# Side-chain replacements in a nanobody against a FlgN family protein

Target, a FlgN family protein: MNNLLTTLDKMQEVLSSLREVMNEEQQQLASGLINGNLLQRITEDKSALLSTLNYLDEMRRTTEQSVGTQAPYRGNSDMARRWTAIQKHTCQLRDANTHNGLLLQQQMRFTNDALSVLKPHQTQAFYGPDGLGKGQSTLSRKG

Starting nanobody, numbered sequentially along the chain: QVQLQESGGGLVQAGGSLRLSCAASGNISSFRIMGWYRQAPGKEREFVAAIFNDGLTLYADSVKGRFTISRDNAKNTVYLQMNSLKPEDTAVYYCASLSNGYWGQGTQVTVSS

Predicted structure:
Amino acid sequence: MNNLLTTLDKMQEVLSSLREVMNEEQQQLASGLINGNLLQRITEDKSALLSTLNYLDEMRRTTEQSVGTQAPYRGNSDMARRWTAIQKHTCQLRDANTHNGLLLQQQMRFTNDALSVLKPHQTQAFYGPDGLGKGQSTLSRKG
Amino acid sequence: QVQLQESGGGLVQAGGSLRLSCAASGNISSFRIMGWYRQAPGKEREFVAAIFNDGLTLYADSVKGRFTISRDNAKNTVYLQMNSLKPEDTAVYYCASLSNGYWGQGTQVTVSS
């Protein structure tokens, strides 16, 4: 029980950090200027946070099996509240990532020639239509 | 601005050990999530290990049991002890503060067979 609560709290810490990175990304994209070095750094940050979240989620699922419970943790208000917050934050991040992906696509139309050289090096793979493109998702079945 | 500096990389034979260090210029207690990541030529950067400020650790399956992450808050340093090294561990290893988005410049680890 305490290990599961701790895991849920760590997932919220990672989601909070990911939200901060997504807010920074949105601010930069809204400025109307593409900074390739900053976008690469943001991409690395998002990828690292998503892989950490994947490993925490795997730990959560393993702990659930060990103690005989499962999300949404009905009957345990402390865990249920944490799970609800995690789901809410995940949905907000998905929406933010989709929004930022659309902003980037508009910026790339204006600088198409310069960015076309970079396409094979992951720019489109990181900012697919849903903002969490399947080719770069660390929430995939790896973890 | 916070700076992270990795050290301890090098060339080692398979089965050997290395200890990587990541020194931070600021107070590490504000870095609630610290981690090690690696990138081999032609591959994407991948997760190796992470440590939270309360001591919880996470490991990638490929390194579990061989690598140990630790932190020394008094020295503002995070360590990665790498034992039983394999050629597939060859990569540039990066230290990161995930709560703040700071990254080191990386240190090369090369494991020869």
């Amino acid at each position: 029980m305490n290990n599961l609560l701790t895991t849920l709290d760590k997932m919220q810490e990672v989601l909070s950090s990911l939200r901060e990175v997504m807010n920074e990304e949105q601010q930069q994209l809204a400025s109307g200027l593409i900074n390739g070095n900053l976008l690469q750094r943001i991409t690395e940050d998002k990828s690292a946070l998503l892989s950490t979240l994947n490993y925490l989620d795997e730990m959560r699922r393993t702990t659930e099996q060990s103690v005989g419970t499962q999300a949404p943790y009905r009957g345990n208000s402390d865990m249920a509240r944490r799970w609800t917050a995690i789901q809410k934050h995940t949905c907000q991040l998905r929406d933010a990532n989709t929004h930022n992906g659309l902003l980037l696509q508009q910026q790339m139309r204006f600088t198409n020639d310069a960015l076309s050289v970079l396409k094979p090096h992951q720019t489109q793979a990181f900012y697919g239509p849903d903002g969490l493109g399947k080719g770069q998702s660390t929430l995939s079945r790896k973890g | 601005q916070v700076q992270l500096q990795e050290s301890g990389g090098g060339l080692v034979q398979a089965g050997g050990s290395l200890r990587l260090s990541c020194a931070a210029s600021g107070n590490i207690s504000s870095f609630r999530i610290m981690g090690w990541y690696r990138q081999a030529p032609g591959k994407e950067r991948e997760f190796v290990a992470a440590i939270f400020n309360d001591g919880l650790t996470l490991y990638a399956d490929s390194v579990k049991g061989r690598f140990t992450i630790s932190r020394d808050n008094a020295k503002n340093t995070v360590y990665l002890q790498m034992n039983s090294l394999k050629p597939e561990d060859t990569a540039v290893y990066y230290c990161a503060s995930l709560s703040n988005g700071y990254w080191g410049q990386g240190t090369q680890v090369t494991v020869s067979s």

All structures here are computed, and whether a replacement strengthens, weakens or maintains binding is likewise predicted rather than measured.

Candidate 1. p.Leu58Val + p.Ser99Thr is predicted to render the binder more potent at binding the target. In CDR2, Val58 keeps leucine's contacts with target Leu56 and Met59 and adds Tyr55, so a compact branched group seems to suit this hydrophobic patch. Thr99 in CDR3, like serine, only grazes target Ser17 and Glu20, while framework Phe47 gains target Ser51 and Thr52. Neither replacement can be credited alone, and both enter the template, the design on which later candidates are built.

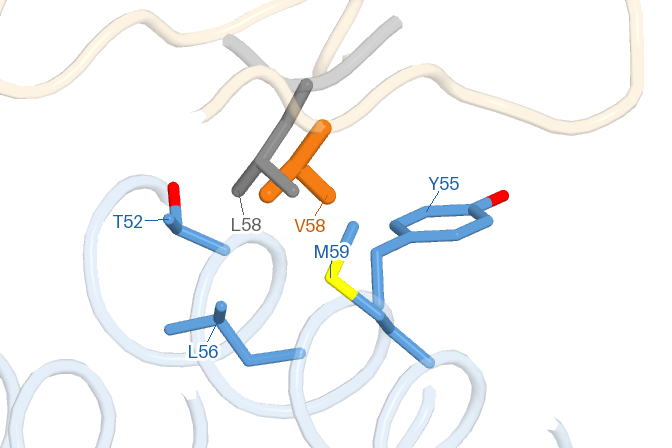
p.Leu58Val beside target Tyr55, Leu56 and Met59, with the old side chain gray, the new one orange and target residues blue. These views use one predicted model apiece and draw its polar contacts as dashes; the discussion ignores those that don't recur across predictions.

Candidate 2. With p.Phe52Asn, the binder likely ranks far below the template. Phe52 in CDR2 rests against target Lys10, Val14 and Leu56, whereas the variant has no reliable docking position. A small polar amide probably cannot cover the nonpolar surface that the ring does.

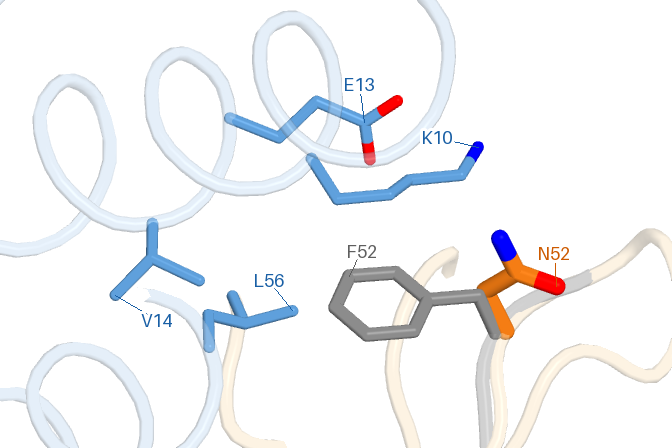
p.Phe52Asn, overlaid on the template's pose, near target Lys10, Val14 and Leu56.

Candidate 3. Against the target, p.Asp54Glu makes for a much worse binder in the prediction. Asp54 in CDR2 forms a salt bridge with target Lys10. Glutamate keeps the charge, yet no convincing complex emerges, which suggests that side-chain length matters here.

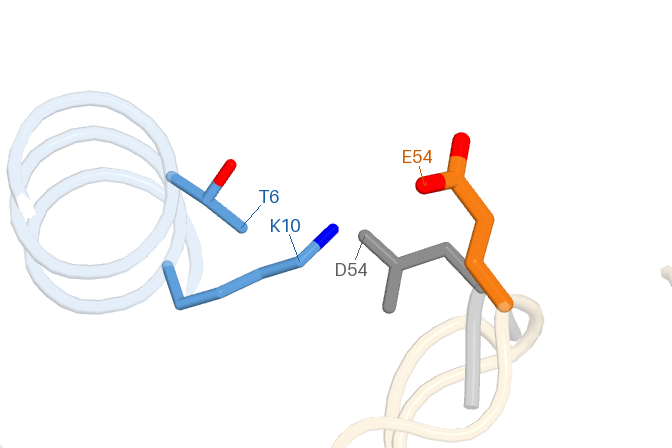
p.Asp54Glu, overlaid on the template's pose, near target Thr6 and Lys10.

Candidate 4. Were the binder to take on p.Ala50Val + p.Asp54Ser, the expected result would be a large loss of binding. Valine adds bulk where Ala50 in CDR2 just brushes target Thr52, and serine removes the charge that pairs with target Lys10. Either could explain why the binder can no longer be placed with confidence.

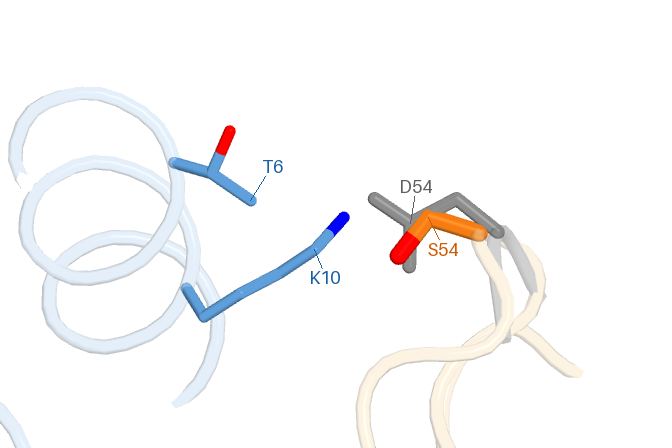
p.Asp54Ser, overlaid on the template's pose, near target Thr6 and Lys10.

Candidate 5. p.Gly101Glu is flagged for a possible large affinity loss. Gly101 in CDR3 lies at the edge of contact with target Asp45, and the variant's placement is uncertain. Glutamate may crowd this spot or be repelled by the target's acid.

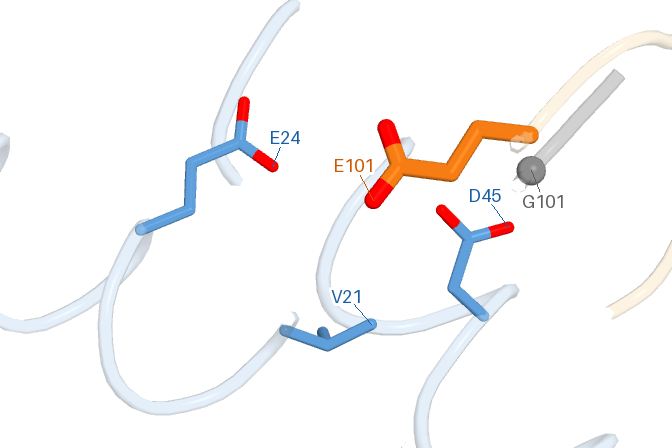
p.Gly101Glu near target Val21, Glu24 and Asp45.

Candidate 6. The computed affinity conferred by p.Thr99Val trails that of the template. Valine swaps a hydroxyl for a methyl and remains just as marginally in touch with target Ser17 and Glu20. Ile33 in CDR1 loses target Val14, but the local contacts do not explain the decline.

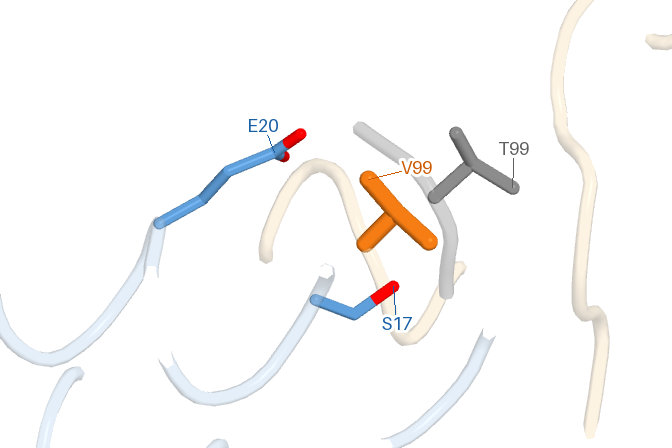
p.Thr99Val near target Ser17 and Glu20.

Candidate 7. p.Leu56Phe renders the binder more potent in the model. The CDR2 leucine touches target Lys10 and Met59; phenylalanine keeps both and also reaches target Thr6 and Leu56. The broader ring plausibly buries more nonpolar surface. The binder's Phe52 trades target Leu56 for Glu13, and its Phe47 loses target Ser51. This candidate becomes the template.

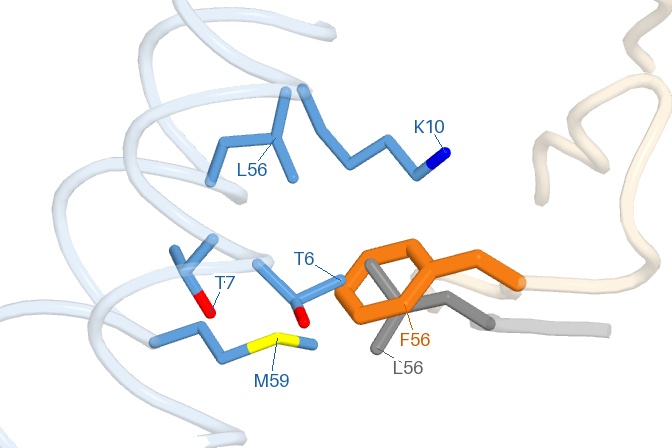
p.Leu56Phe among target Thr6, Lys10, Leu56 and Met59.

Candidate 8. With p.Leu98Met, the binder likely ranks alongside the template. This CDR3 side chain shifts from target Leu49 and Thr52 to Ala48 and Leu49. The backbone of binder Gly101 gains a hydrogen bond to target Asp45, while framework Tyr37 loses one to target Thr52. The exchanges appear to cancel, and the template keeps leucine.

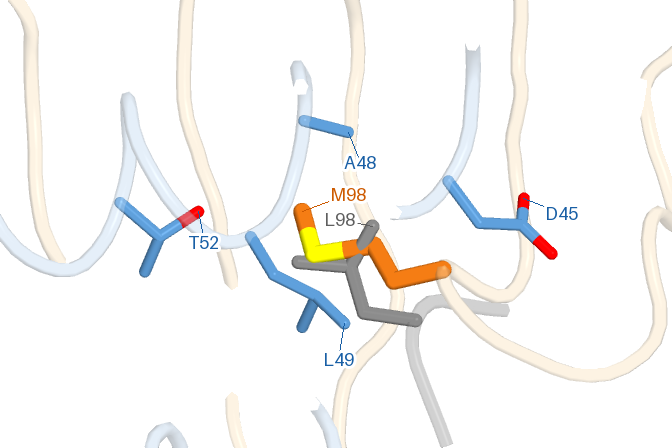
p.Leu98Met near target Ala48, Leu49 and Thr52.

Candidate 9. Against the target, p.Phe52Arg + p.Thr99Met is predicted to make a much worse binder. No dependable pose is found. Arginine replaces the ring lying on target Lys10, Glu13 and Val14 and brings a positive charge near that lysine, while methionine needs more room than threonine near target Ser17. Their effects cannot be separated.

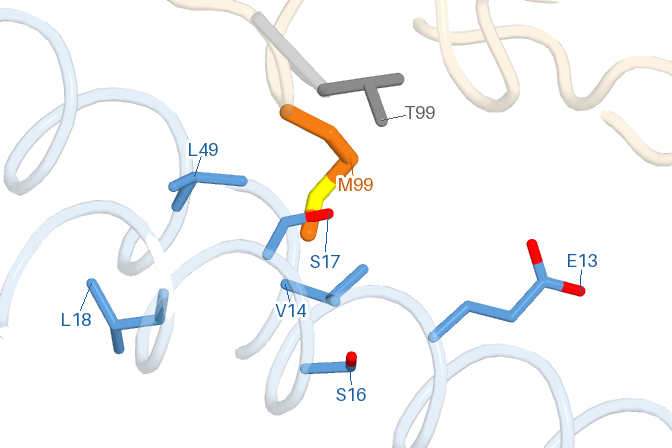
p.Thr99Met, overlaid on the template's pose, near target Val14, Ser17 and Leu49.

Candidate 10. Were the present template to take on p.Thr99Val, the modelled result would be essentially no change in binding. Now that the binder carries Phe56, valine settles against target Ser17 and Leu49, although binder Ile33 loses target Glu13. Comparison with candidate 6 suggests that a replacement's effect can depend on its background. Threonine stays.

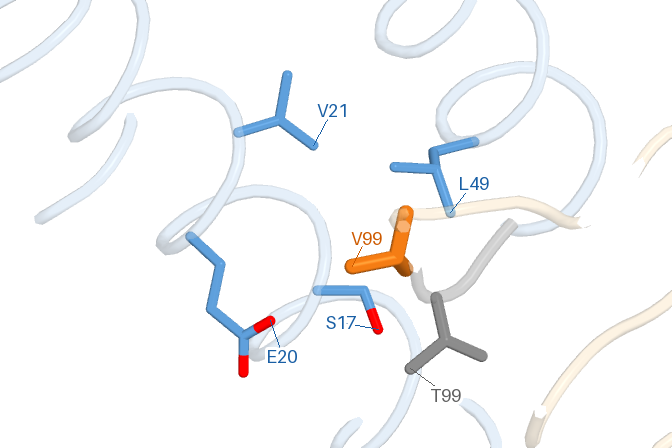
p.Thr99Val near target Ser17, Glu20 and Leu49.

Candidate 11. p.Phe31Leu is flagged as probably neutral for affinity. Neither side chain at this CDR1 position makes lasting contact with the target, which may explain the tolerance. The binder's Phe56 trades target Leu56 for Thr7, and the template is unchanged.

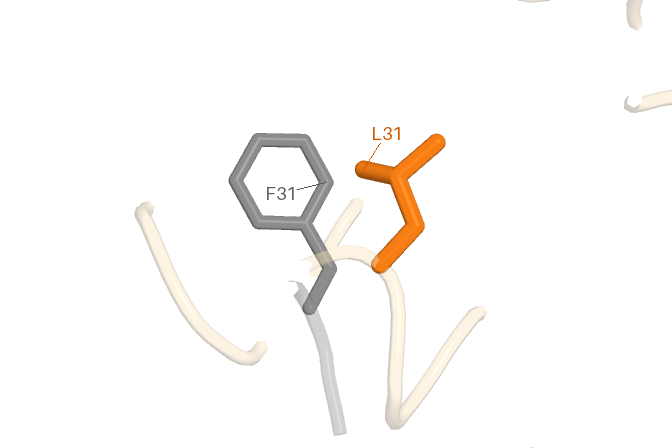
p.Phe31Leu, with no target residue close enough to be drawn.

Candidate 12. The predicted affinity conferred by p.Leu98Pro exceeds that of the template. Proline gives up target Thr52, keeps Leu49 and adds Asp45 and Ala48. The binder's Thr99 gains a hydrogen bond to target Ser17, and its Phe47 and Phe52 pick up target Ser51 and Thr52, respectively. As with methionine, binder Tyr37 loses its hydrogen bond. Proline's ring restricts the backbone and may hold CDR3 in a favorable shape, which flexible methionine would not. Pro98 joins the template.

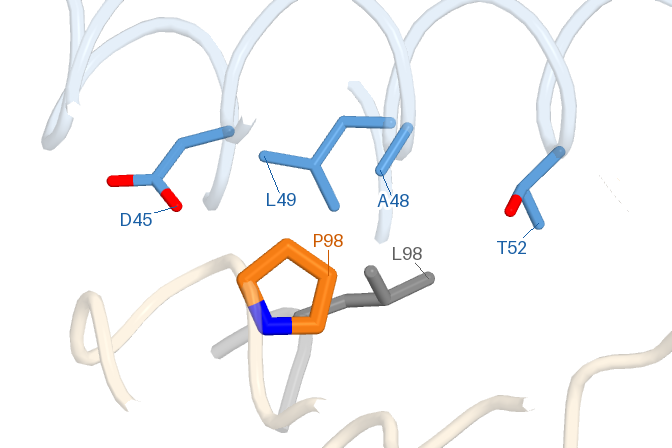
p.Leu98Pro near target Asp45, Ala48, Leu49 and Thr52.

Candidate 13. p.Asp54Tyr + p.Gly101Asn is expected to render the binder far less potent. The template's Asp54 pairs with target Lys10, and its Gly101 backbone hydrogen-bonds to target Arg41. The variant docks differently, with Tyr54 hydrogen-bonding to target Arg41 and Asp45 and Asn101 making no consistent contact. The new bonds apparently do not make up for the original arrangement.

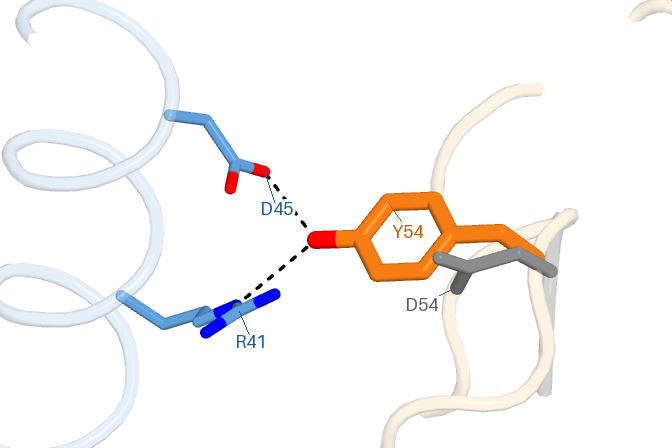
p.Asp54Tyr near target Arg41 and Asp45, with the old binder overlaid on the new pose.

Candidate 14. With p.Ala50Leu + p.Phe56Tyr, the binder likely ranks far below the template. Leu50 presses on target Thr52, which alanine hardly reaches, while binder Phe47 and Phe52 lose that residue. Tyr56 retains target Thr6 and Lys10 but not Leu56 or Met59, and binder Thr99 loses its hydrogen bond. Leucine may wedge the surfaces apart, or tyrosine's hydroxyl may suit the hydrophobic patch poorly.

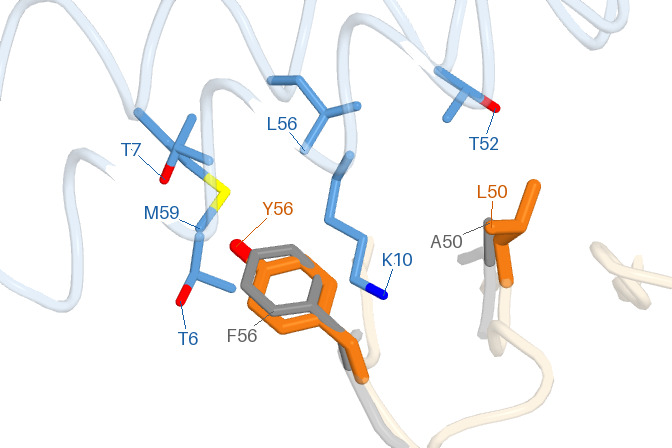
p.Ala50Leu + p.Phe56Tyr near target Thr6, Lys10, Thr52, Leu56 and Met59.

Candidate 15. Against the target, p.Asp54Arg + p.Val58Ala makes for a far weaker binder by computation, with no trustworthy pose. Arginine turns the attraction to target Lys10 into a potential repulsion, and alanine trims the side chain that meets target Tyr55, Leu56 and Met59. Either or both may be responsible.

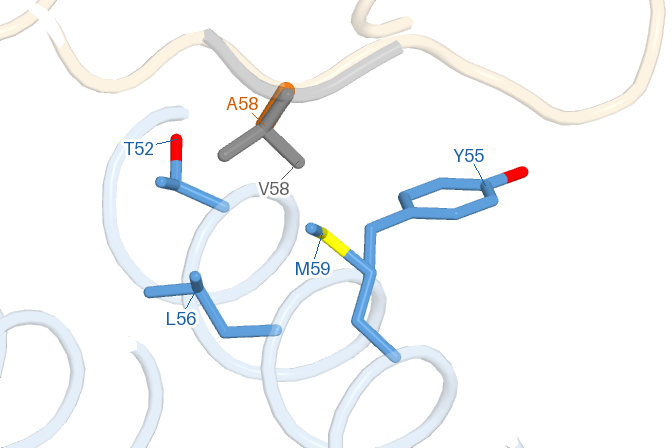
p.Val58Ala, overlaid on the template's pose, near target Tyr55, Leu56 and Met59.

Candidate 16. Were the binder to take on p.Phe52Asp, a large loss of binding would be expected. The template's ring spans target Lys10, Glu13, Val14 and Thr52, while the variant fails to dock convincingly. Aspartate could in principle pair with the lysine, but it probably leaves the valine uncovered and sits too near the glutamate.

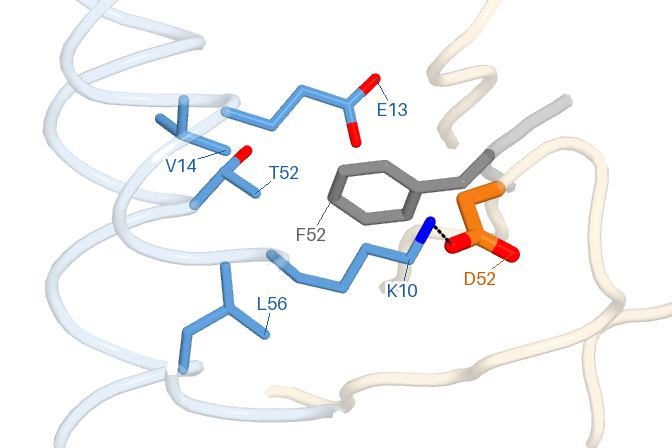
p.Phe52Asp near target Lys10, Glu13, Val14 and Thr52.

Candidate 17. p.Phe52His is flagged for a possible steep drop in affinity. Histidine still lies against target Lys10 and forms a hydrogen bond to Glu13, but loses Val14 and Thr52. As with the other polar replacements here, the missing hydrophobic coverage seems to matter more than any polar bond on offer.

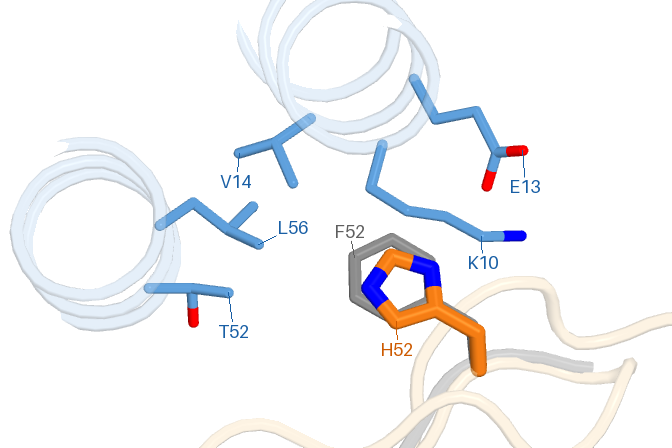
p.Phe52His near target Lys10, Glu13, Val14 and Thr52.

The best design overall is candidate 12, carrying p.Leu56Phe + p.Leu58Val + p.Leu98Pro + p.Ser99Thr. It has a confidently modelled interface and is predicted to bind far better than the starting nanobody.

Final sequence: QVQLQESGGGLVQAGGSLRLSCAASGNISSFRIMGWYRQAPGKEREFVAAIFNDGFTVYADSVKGRFTISRDNAKNTVYLQMNSLKPEDTAVYYCASPTNGYWGQGTQVTVSS

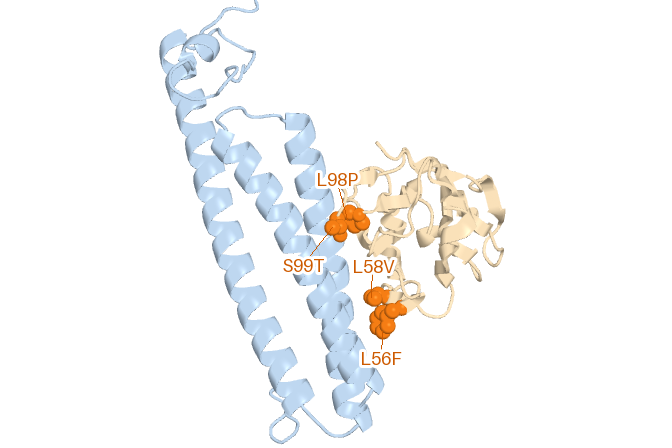
The whole final complex, with the target pale blue, the binder pale orange and side chains that differ from the start as orange spheres.

On this helical target surface, the predictions favor a hydrophobic CDR2 with one short acid. Phe52 covers target Val14 and the stem of Lys10, Phe56 and Val58 share target Leu56 and Met59, and Asp54 pairs with target Lys10. In CDR3 they favor rigid Pro98 against target Ala48 and Leu49, a small residue such as Thr99 beside target Ser17, and glycine at position 101.

Binder residues that were never varied supply the rest. Arg32 and Arg45 form salt bridges with target Glu20 and Glu44, respectively, and Ile33 meets target Val14. The aromatic Tyr37, Phe47 and Trp103 line the target's helix from Arg41 to Tyr55.

The predictions argue against polar or charged residues at binder position 52, a longer acid at 54 and glutamate at 101. Extra bulk at 50, other replacements at 54, tyrosine at 56, alanine at 58, methionine at 99 and asparagine at 101 also warrant caution, although each is seen only in combination with another replacement.